The target is a bacterial hypoxanthine phosphoribosyltransferase.

Target sequence: MKEQIGVMLSSSEVETRISEMAEAIDKAYEGKTIHLIGILKGSVFFMCELAKRMKNPVTMDFMSVSSYGDGTKSSGIVKLNKDLDESIEGRDVIIVEDILDSGRTLSYLVKLLGERKPASLNVITLLDKPDRRVIPVELYMTGFEIPDRFVVGYGLDCAQKYRNLPYIGVIEQ

Starting binder, a 76-residue minibinder: MTLEEYRAEYEYGRRLLRMAASLDAGDFAALREQGLIVNGDGYLRRLRRFLRTVRRVARRLIRRYAEALAREAARQ

In silico complex, binder last:
């Protein structure tokens, strides 16, 4: 299948927004070390670009999760493929994800990680697709709110393709 | 999704609305007086923004069930 990819958000638009997010987070977390937890694999591009722009001390860890079931209908159950390497107890934690759509994965992760007694726990995403939401999740900050379109780039994939696009594209087919 | 699954989402949406109404009816002045909200502007702004999100999700789930019922009725 050949996909036609239109540009929804240019690379300069994304980069500018990430710089704004980094500045806002630095101000809000003044005096603190910021512990970023990236949700593999989609968050990698966004998290790395964000971290490079931050001036506060930053530490990083990663998780990998997947949903149970056939993938066309969420079962509401999340499988933890890779847990964190380090304890988050007492840390100021930001969960970093590429996109929030249904809320099933992030709501599970917020509950799971909140039980581990971080000093603070907030969620940020590059994209927010609220029309797909079925479980509310409090977002500390999002890069862009987008319509219910299939997007790729900046870590987001279609069958593992297009993750490395330096912009947010939309698939027309 | 089955009608039973849509109904479960509807019930969850109803619970979300009740939760949001309860928090809106809360007396924030009393909470501040008891020291439960000490630097209120930032926290209260985030809470209000989140409650708007909660209501938006709840209304969507309720609407989806109504639409599913209508589709089922049209098939019968």
């Amino acid at each position: 299948m050949k996909e036609q990819i239109g540009v929804m958000l240019s690379s300069s638009e994304v980069e500018t927004r990430i710089s704004e997010m980094a500045e806002a987070i630095d101000k809000a977390y003044e005096g603190k070390t910021i512990h970023l937890i990236g949700i593999l694999k989609g968050s990698v591009f966004f998290m790395c670009e964000l971290a490079k722009r931050m001036k506060n001390p930053v530490t990083m860890d990663f998780m990998s999760v997947s949903s149970y079931g056939d993938g066309t209908k969420s079962s509401g159950i999340v499988k933890l493929n890779k847990d964190l390497d380090e304890s988050i107890e007492g840390r100021d934690v930001i969960i970093v994800e590429d996109i929030l759509d249904s809320g099933r994965t992030l709501s599970y992760l917020v509950k799971l990680l909140g039980e581990r007694k971080p000093a603070s726990l907030n969620v940020i995403t590059l994209l927010d697709k609220p029309d797909r939401r079925v479980i509310p999740v409090e977002l500390y900050m999002t890069g862009f709110e987008i319509p219910d379109r299939f997007v790729v780039g900046y870590g987001l994939d279609c069958a593992q393709k297009y993750r490395n696009l330096p912009y947010i594209g939309v698939i027309e087919q | 999704m089955t009608l039973e699954e849509y109904r479960a989402e509807y019930e969850y949406g109803r619970r979300l609305l009740r939760m949001a109404a309860s928090l809106d009816a809360g007396d924030f002045a009393a909470l501040r007086e008891q020291g439960l909200i000490v630097n209120g502007d930032g926290y209260l702004r985030r809470l209000r923004r989140f409650l708007r999100t909660v209501r938006r999700v709840a209304r969507r789930l309720i609407r989806r069930y109504a639409e599913a019922l209508a589709r089922e009725a049209a098939r019968q």

All structures and outcomes below are predictions from a model, and none has been checked by experiment.

The first design changes binder arginine 64 to alanine. Arg64 sits in the third helix and only grazes target Val134. Predicted binding to the target is lower, and the starting binder remains the parent, the best design so far on which the next is built. The model cannot place the variant with confidence, and so light a contact hardly explains the loss.

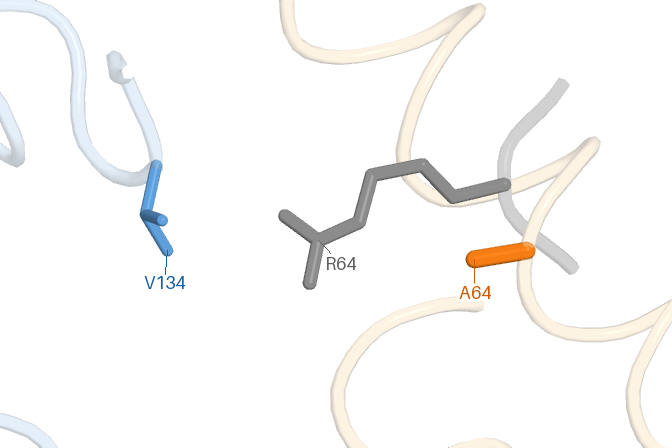
Arginine 64 to alanine near target Val134, with the old side chain in gray, the new one in orange and the target in blue. Each close-up shows one of several predicted models, with close polar atoms joined by dashes; the text goes by what most predictions agree on, which may be fewer bonds.

The next design changes leucine 23 to aspartate, in a binder loop that has no consistent contact with the target. The predicted grip is thereby loosened a great deal, and the substitution is dropped. No reliable pose emerges. A charge in place of a hydrophobic side chain could affect the binder's own shape, but the contacts offer no explanation.

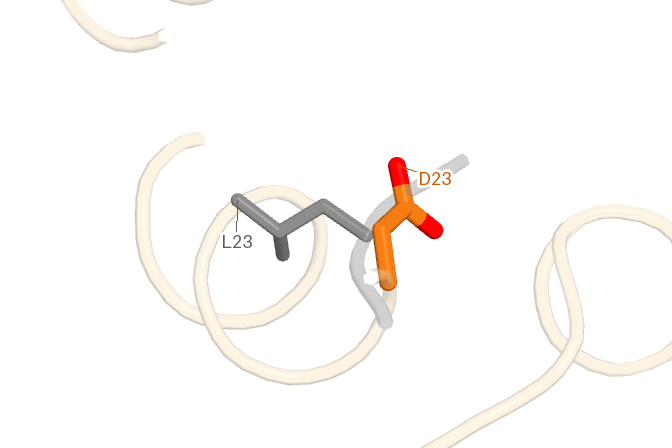
Leucine 23 to aspartate, overlaid on the parent's pose, with no target residue close enough to draw.

Phenylalanine 50 to aspartate alters a third-helix residue that lies against target Pro136, Val137 and Glu138. The short version: likely much worse binding, so Phe50 stays. The variant's position on the target is uncertain. Aspartate probably fails because it removes a broad nonpolar surface and brings a negative charge close to target Glu138.

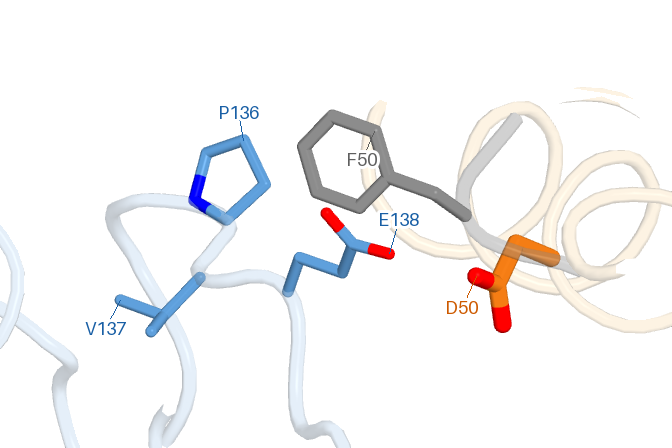
Phenylalanine 50 to aspartate, overlaid on the parent's pose, with target Pro136, Val137 and Glu138.

Tyrosine 43 to serine falls in the loop before the binder's third helix, where the tyrosine has no lasting contact with the target. This design is predicted to outperform the parent by a wide margin and becomes the new parent. Ser43 makes no regular contact either, so any benefit is presumably indirect. A small polar residue may let the loop settle more easily.

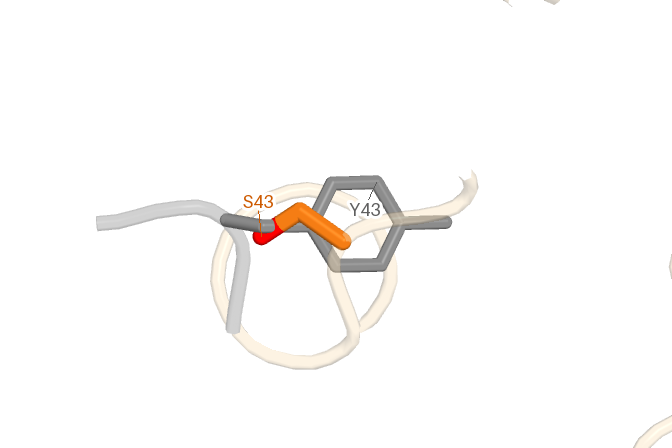
Tyrosine 43 to serine, with no target residue in drawing range.

Three substitutions come together next: glycine 13 to alanine and arginine 15 to leucine in the first helix, and alanine 25 to proline in the second. None of the original residues engages the target. The binder likely ranks alongside the parent, and the set is not kept. The new residues also stay off the interface, though offsetting effects among them cannot be excluded.

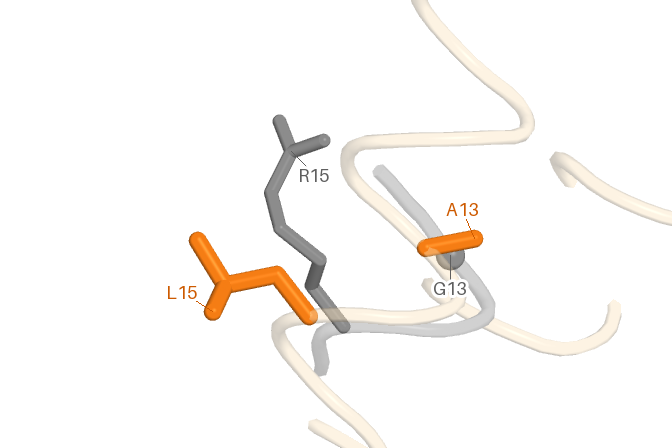
Glycine 13 to alanine and arginine 15 to leucine, with no target residue near enough to show.

Leucine 51 to arginine changes a third-helix residue that, unlike its neighbor Phe50, has no persistent target contact. Predicted binding is steady, and the parent is unchanged. Arg51 finds no partner on the target. Adjacent residues in a helix point in different directions, which may be why a charge is tolerated here.

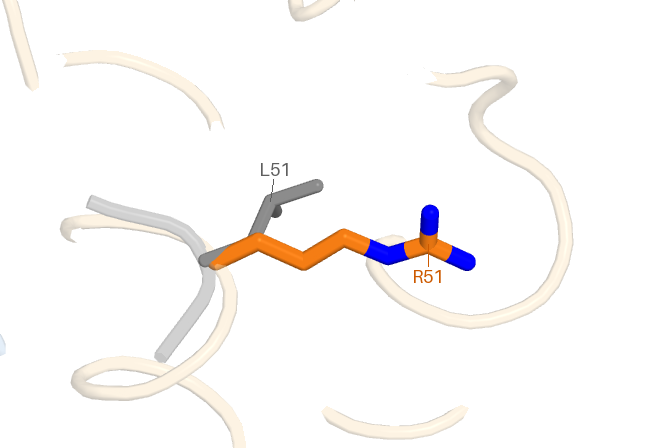
Leucine 51 to arginine, with no target residue close enough to draw.

The binder is next altered by tyrosine 12 to lysine. From the first helix, Tyr12 rests on target Ile135 and Pro136. The modelled grip is loosened sharply, and the lysine is discarded. Lys12 merely brushes target Val134 and Ile135. Binder Arg56 gains packing against target Pro130 and a salt bridge to target Glu145, but these do not make up the loss. A flexible, charged side chain seems a poor substitute for a ring on this nonpolar patch.

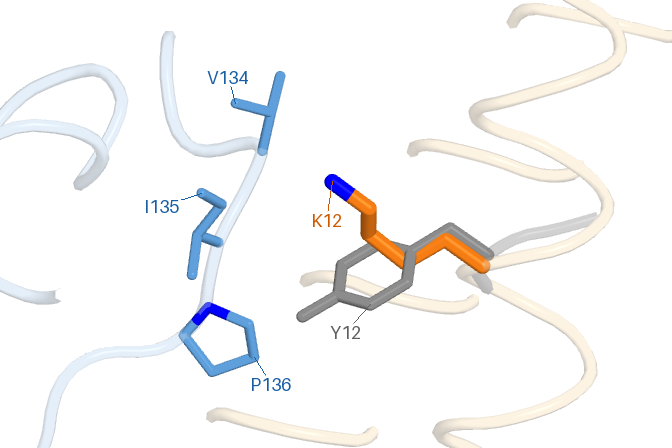
Tyrosine 12 to lysine, with target Val134, Ile135 and Pro136.

Leucine 61 to histidine replaces a third-helix residue that packs against target Val134. In short, binding is likely unchanged, and the parent keeps its leucine. His61 preserves the packing and adds a hydrogen bond to the backbone of Val134, while binder Arg60 stops packing against target Asp131. The gain and loss may cancel, or the new bond may be worth little more than the bonds to water it replaces.

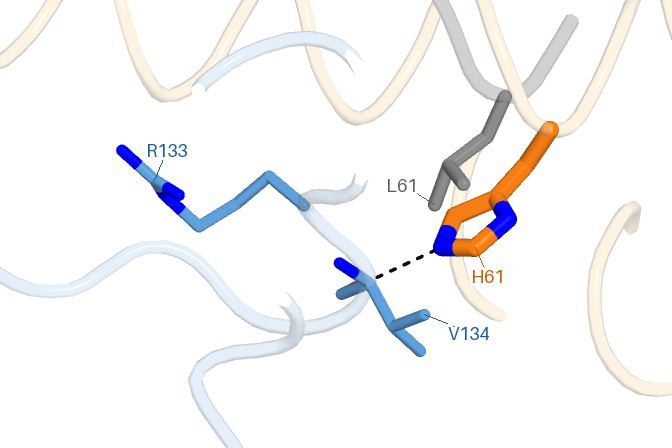
Leucine 61 to histidine, with target Arg133 and Val134.

Alanine 73 to arginine lies near the end of the third helix, where the alanine does not engage the target. The design is predicted to match the parent and is not carried forward. Arg73 also stays clear of the target, which probably accounts for the neutral result.

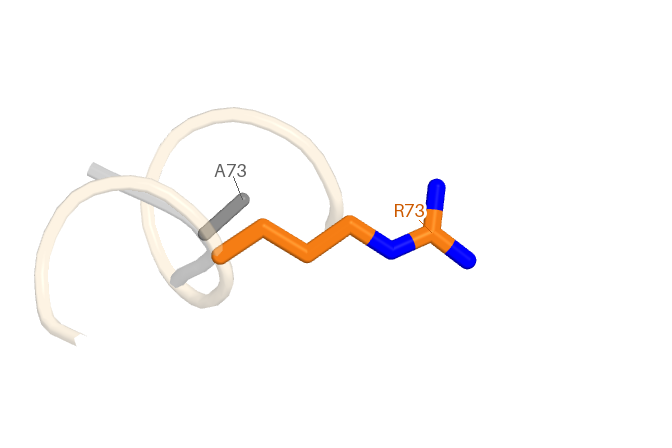
Alanine 73 to arginine, with the old binder overlaid on the new pose and no target residue in range.

Glycine 42 to isoleucine puts a side chain next to binder Ser43, at a loop position with no regular target contact. The binder likely ranks above the parent and takes its place. Ile42 packs against target Glu138. Relative to the parent, binder Arg49 also gains a hydrogen bond to the backbone of target Leu139, and binder Arg60 one to the backbone of target Arg133. Isoleucine plausibly covers the nonpolar stem of the glutamate while steadying a loop that glycine leaves flexible.

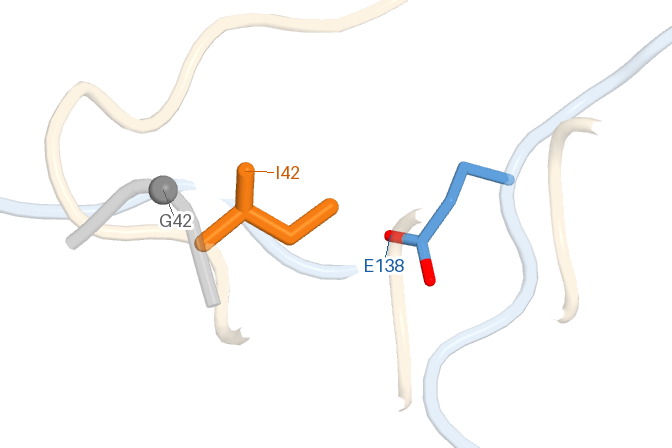
Glycine 42 to isoleucine beside target Glu138, with the old binder overlaid on the new pose.

Alanine 8 to glutamate changes a first-helix residue with no consistent target contact. Computed binding holds steady, and the substitution is left behind. Glu8 forms no lasting contact either, so the added charge appears to have little to act on.

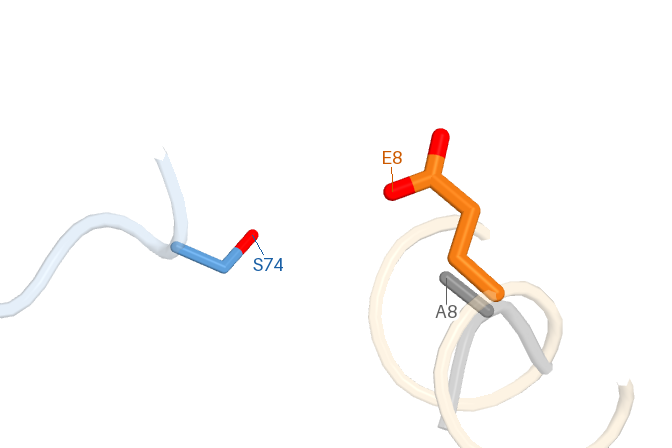
Alanine 8 to glutamate, with target Ser74.

Isoleucine 42 to valine shortens the loop residue that lies against target Glu138. The predicted grip is thereby loosened, and Ile42 stays. Val42 no longer holds that contact, although binder Leu36 now packs against target Pro136. Valine is branched like isoleucine but has one carbon fewer. Since glycine and valine both fall short, reach seems to matter here, beyond any stiffening of the loop.

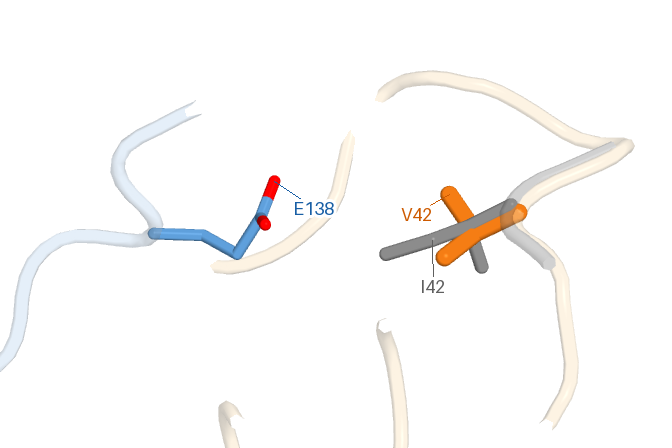
Isoleucine 42 to valine, with target Glu138.

The next design combines tyrosine 12 to histidine, leucine 36 to isoleucine and valine 54 to tryptophan. In the parent, Tyr12 covers target Ile135 and Pro136, the loop residue Leu36 skims target Pro136 and Glu138, and Val54 in the third helix sits on Pro136. The short version: likely much worse binding, and none of the three is kept. His12 only grazes target Val134 and Ile135, Ile36 loses touch with the target, and Trp54 still meets Pro136. Binder Arg60 trades its backbone hydrogen bond to target Pro130 for one to Asp131. The weakened packing at position 12 recalls the lysine design, but the blame cannot be assigned to one substitution.

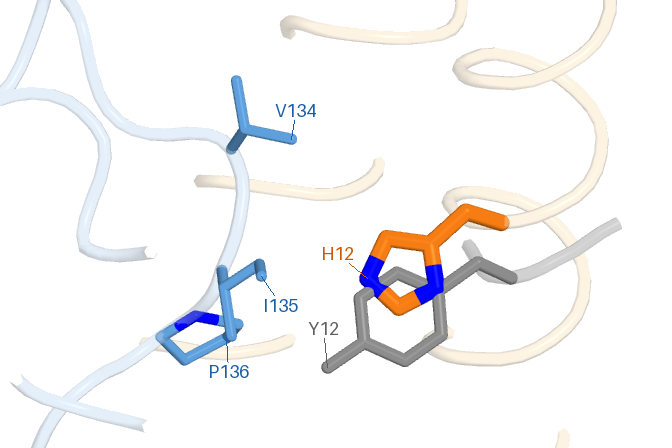
Tyrosine 12 to histidine, with target Val134, Ile135 and Pro136.

Another combination is tyrosine 12 to phenylalanine, arginine 32 to leucine and leucine 36 to tyrosine. Tyr12 again starts on target Ile135 and Pro136, Arg32 in the second helix has no regular contact, and Leu36 lightly touches target Pro136 and Glu138. This design is predicted to outperform the parent, and all three substitutions are carried forward. Phe12 keeps the tyrosine's packing, suggesting that the hydroxyl is dispensable. Leu32 stays off the target, while Tyr36 lies against target Lys111 and Pro136. That added packing is a plausible source of the gain, though this design does not isolate it.

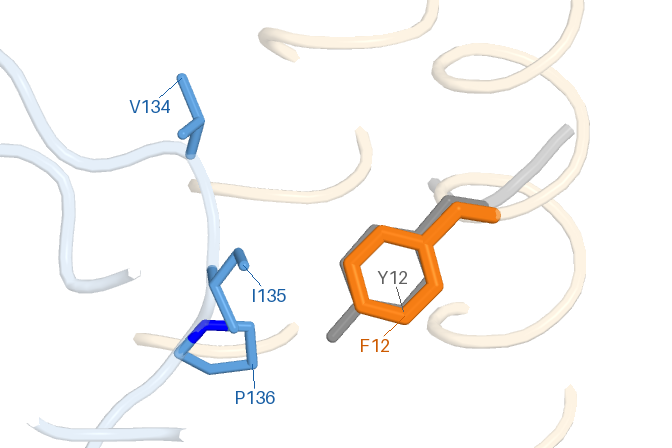
Tyrosine 12 to phenylalanine, with target Val134, Ile135 and Pro136.

Leucine 23 to aspartate is now made in the current parent, where the loop leucine still has no consistent target contact. The binder likely ranks above the parent and replaces it. Asp23 does not engage the target, but binder Tyr36 gains a hydrogen bond to target Lys111. The same substitution was strongly unfavorable in the starting binder, so its effect appears to depend on the rest of the sequence. The contacts do not reveal how position 23 exerts this influence.

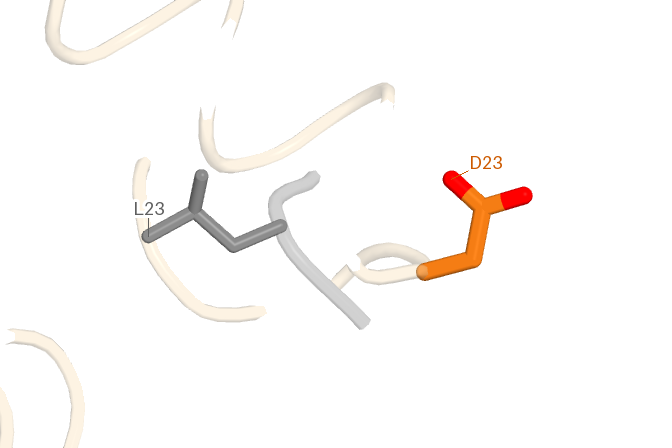
Leucine 23 to aspartate, with the old binder overlaid on the new pose and no target residue near enough to show.

Arginine 60 to leucine replaces a third-helix residue that hydrogen-bonds to the backbone of target Pro130 and Arg133 and packs against target Asp131. Predicted binding is far lower, and Arg60 is retained. The model finds no dependable placement for the variant. Leucine's side chain cannot donate hydrogen bonds to backbone carbonyls or complement the nearby aspartate, so this end of the interface probably loses its anchor.

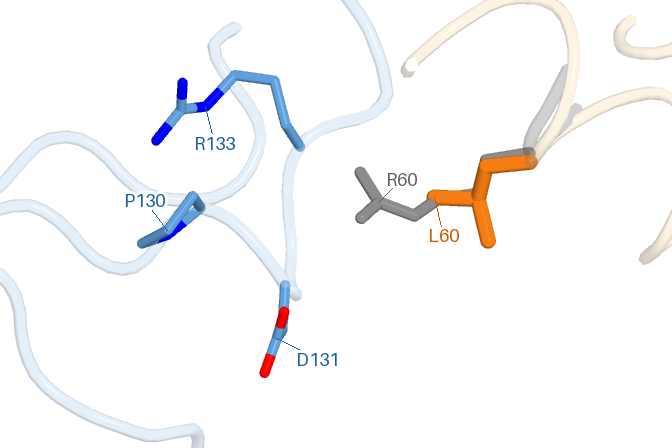
Arginine 60 to leucine, overlaid on the parent's pose, with target Pro130, Asp131 and Arg133.

Tyrosine 36 to leucine restores the original residue where the tyrosine packs against target Lys111 and Pro136 and hydrogen-bonds to Lys111. The modelled grip is loosened, so Tyr36 stays. Leu36 makes only glancing contact with target Pro136 and Glu138. Binder Val38 picks up target Val110, while binder Asn39 loses its packing against target Ser120. This single reversal supports a contribution from Tyr36 itself, whose ring and hydroxyl seem to span a gap that leucine cannot.

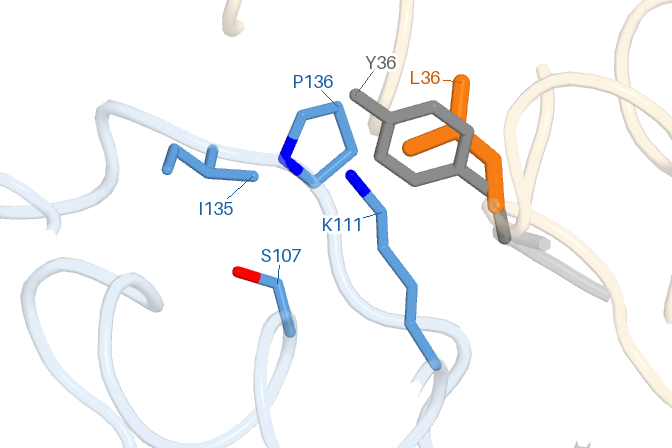
Tyrosine 36 to leucine, with target Ser107, Lys111, Ile135 and Pro136.

The best design overall carries tyrosine 12 to phenylalanine, leucine 23 to aspartate, arginine 32 to leucine, leucine 36 to tyrosine, glycine 42 to isoleucine and tyrosine 43 to serine. It is predicted to bind far better than the starting binder, and its interface is modelled with confidence.

Final sequence: MTLEEYRAEYEFGRRLLRMAASDDAGDFAALLEQGYIVNGDISLRRLRRFLRTVRRVARRLIRRYAEALAREAARQ

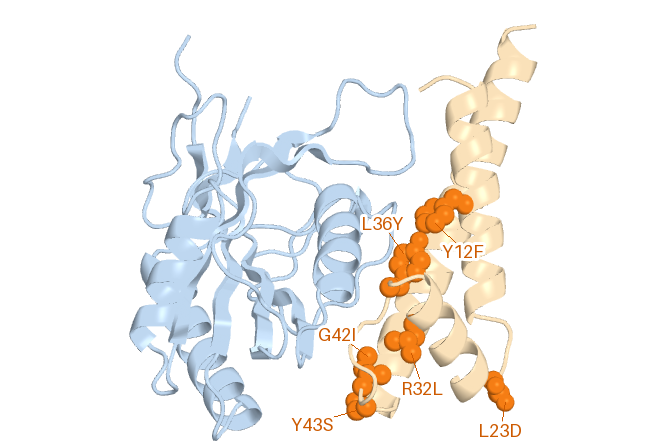
The whole final complex, with the target in pale blue, the binder in pale orange and side chains that differ from the start as orange spheres.

The predictions favor a binder that covers the target loop from Arg133 to Tyr140 with a nonpolar center and polar anchors on either side. Target Pro136 is the hub, surrounded by binder Phe12, Leu16, Tyr36, Phe50, Val54 and Val57. Position 12 does best with phenylalanine or tyrosine, and position 50 with its phenylalanine rather than aspartate. Position 36 favors tyrosine, which also reaches target Lys111, and position 42 favors a side chain long enough to lie against target Glu138, as isoleucine does. Position 61 accepts leucine or histidine against target Val134.

On one flank, the predictions favor arginine at binder position 60, bonded to the backbone of target Pro130 and Arg133. On the other, binder Arg46 and Arg49 form salt bridges with target Glu138, binder Asn39 and Arg46 hydrogen-bond to target Asn122, and binder Val38 rests on target Gly114 and Leu121, although none of these positions is varied here. Away from the contacts, serine is preferred to tyrosine at binder position 43, and aspartate at 23 helps only in the later background. The substitutions to avoid, by these predictions, are those that put a charge in place of the rings at 12 or 50, shorten the side chains at 36 or 42, or remove the arginine at 60.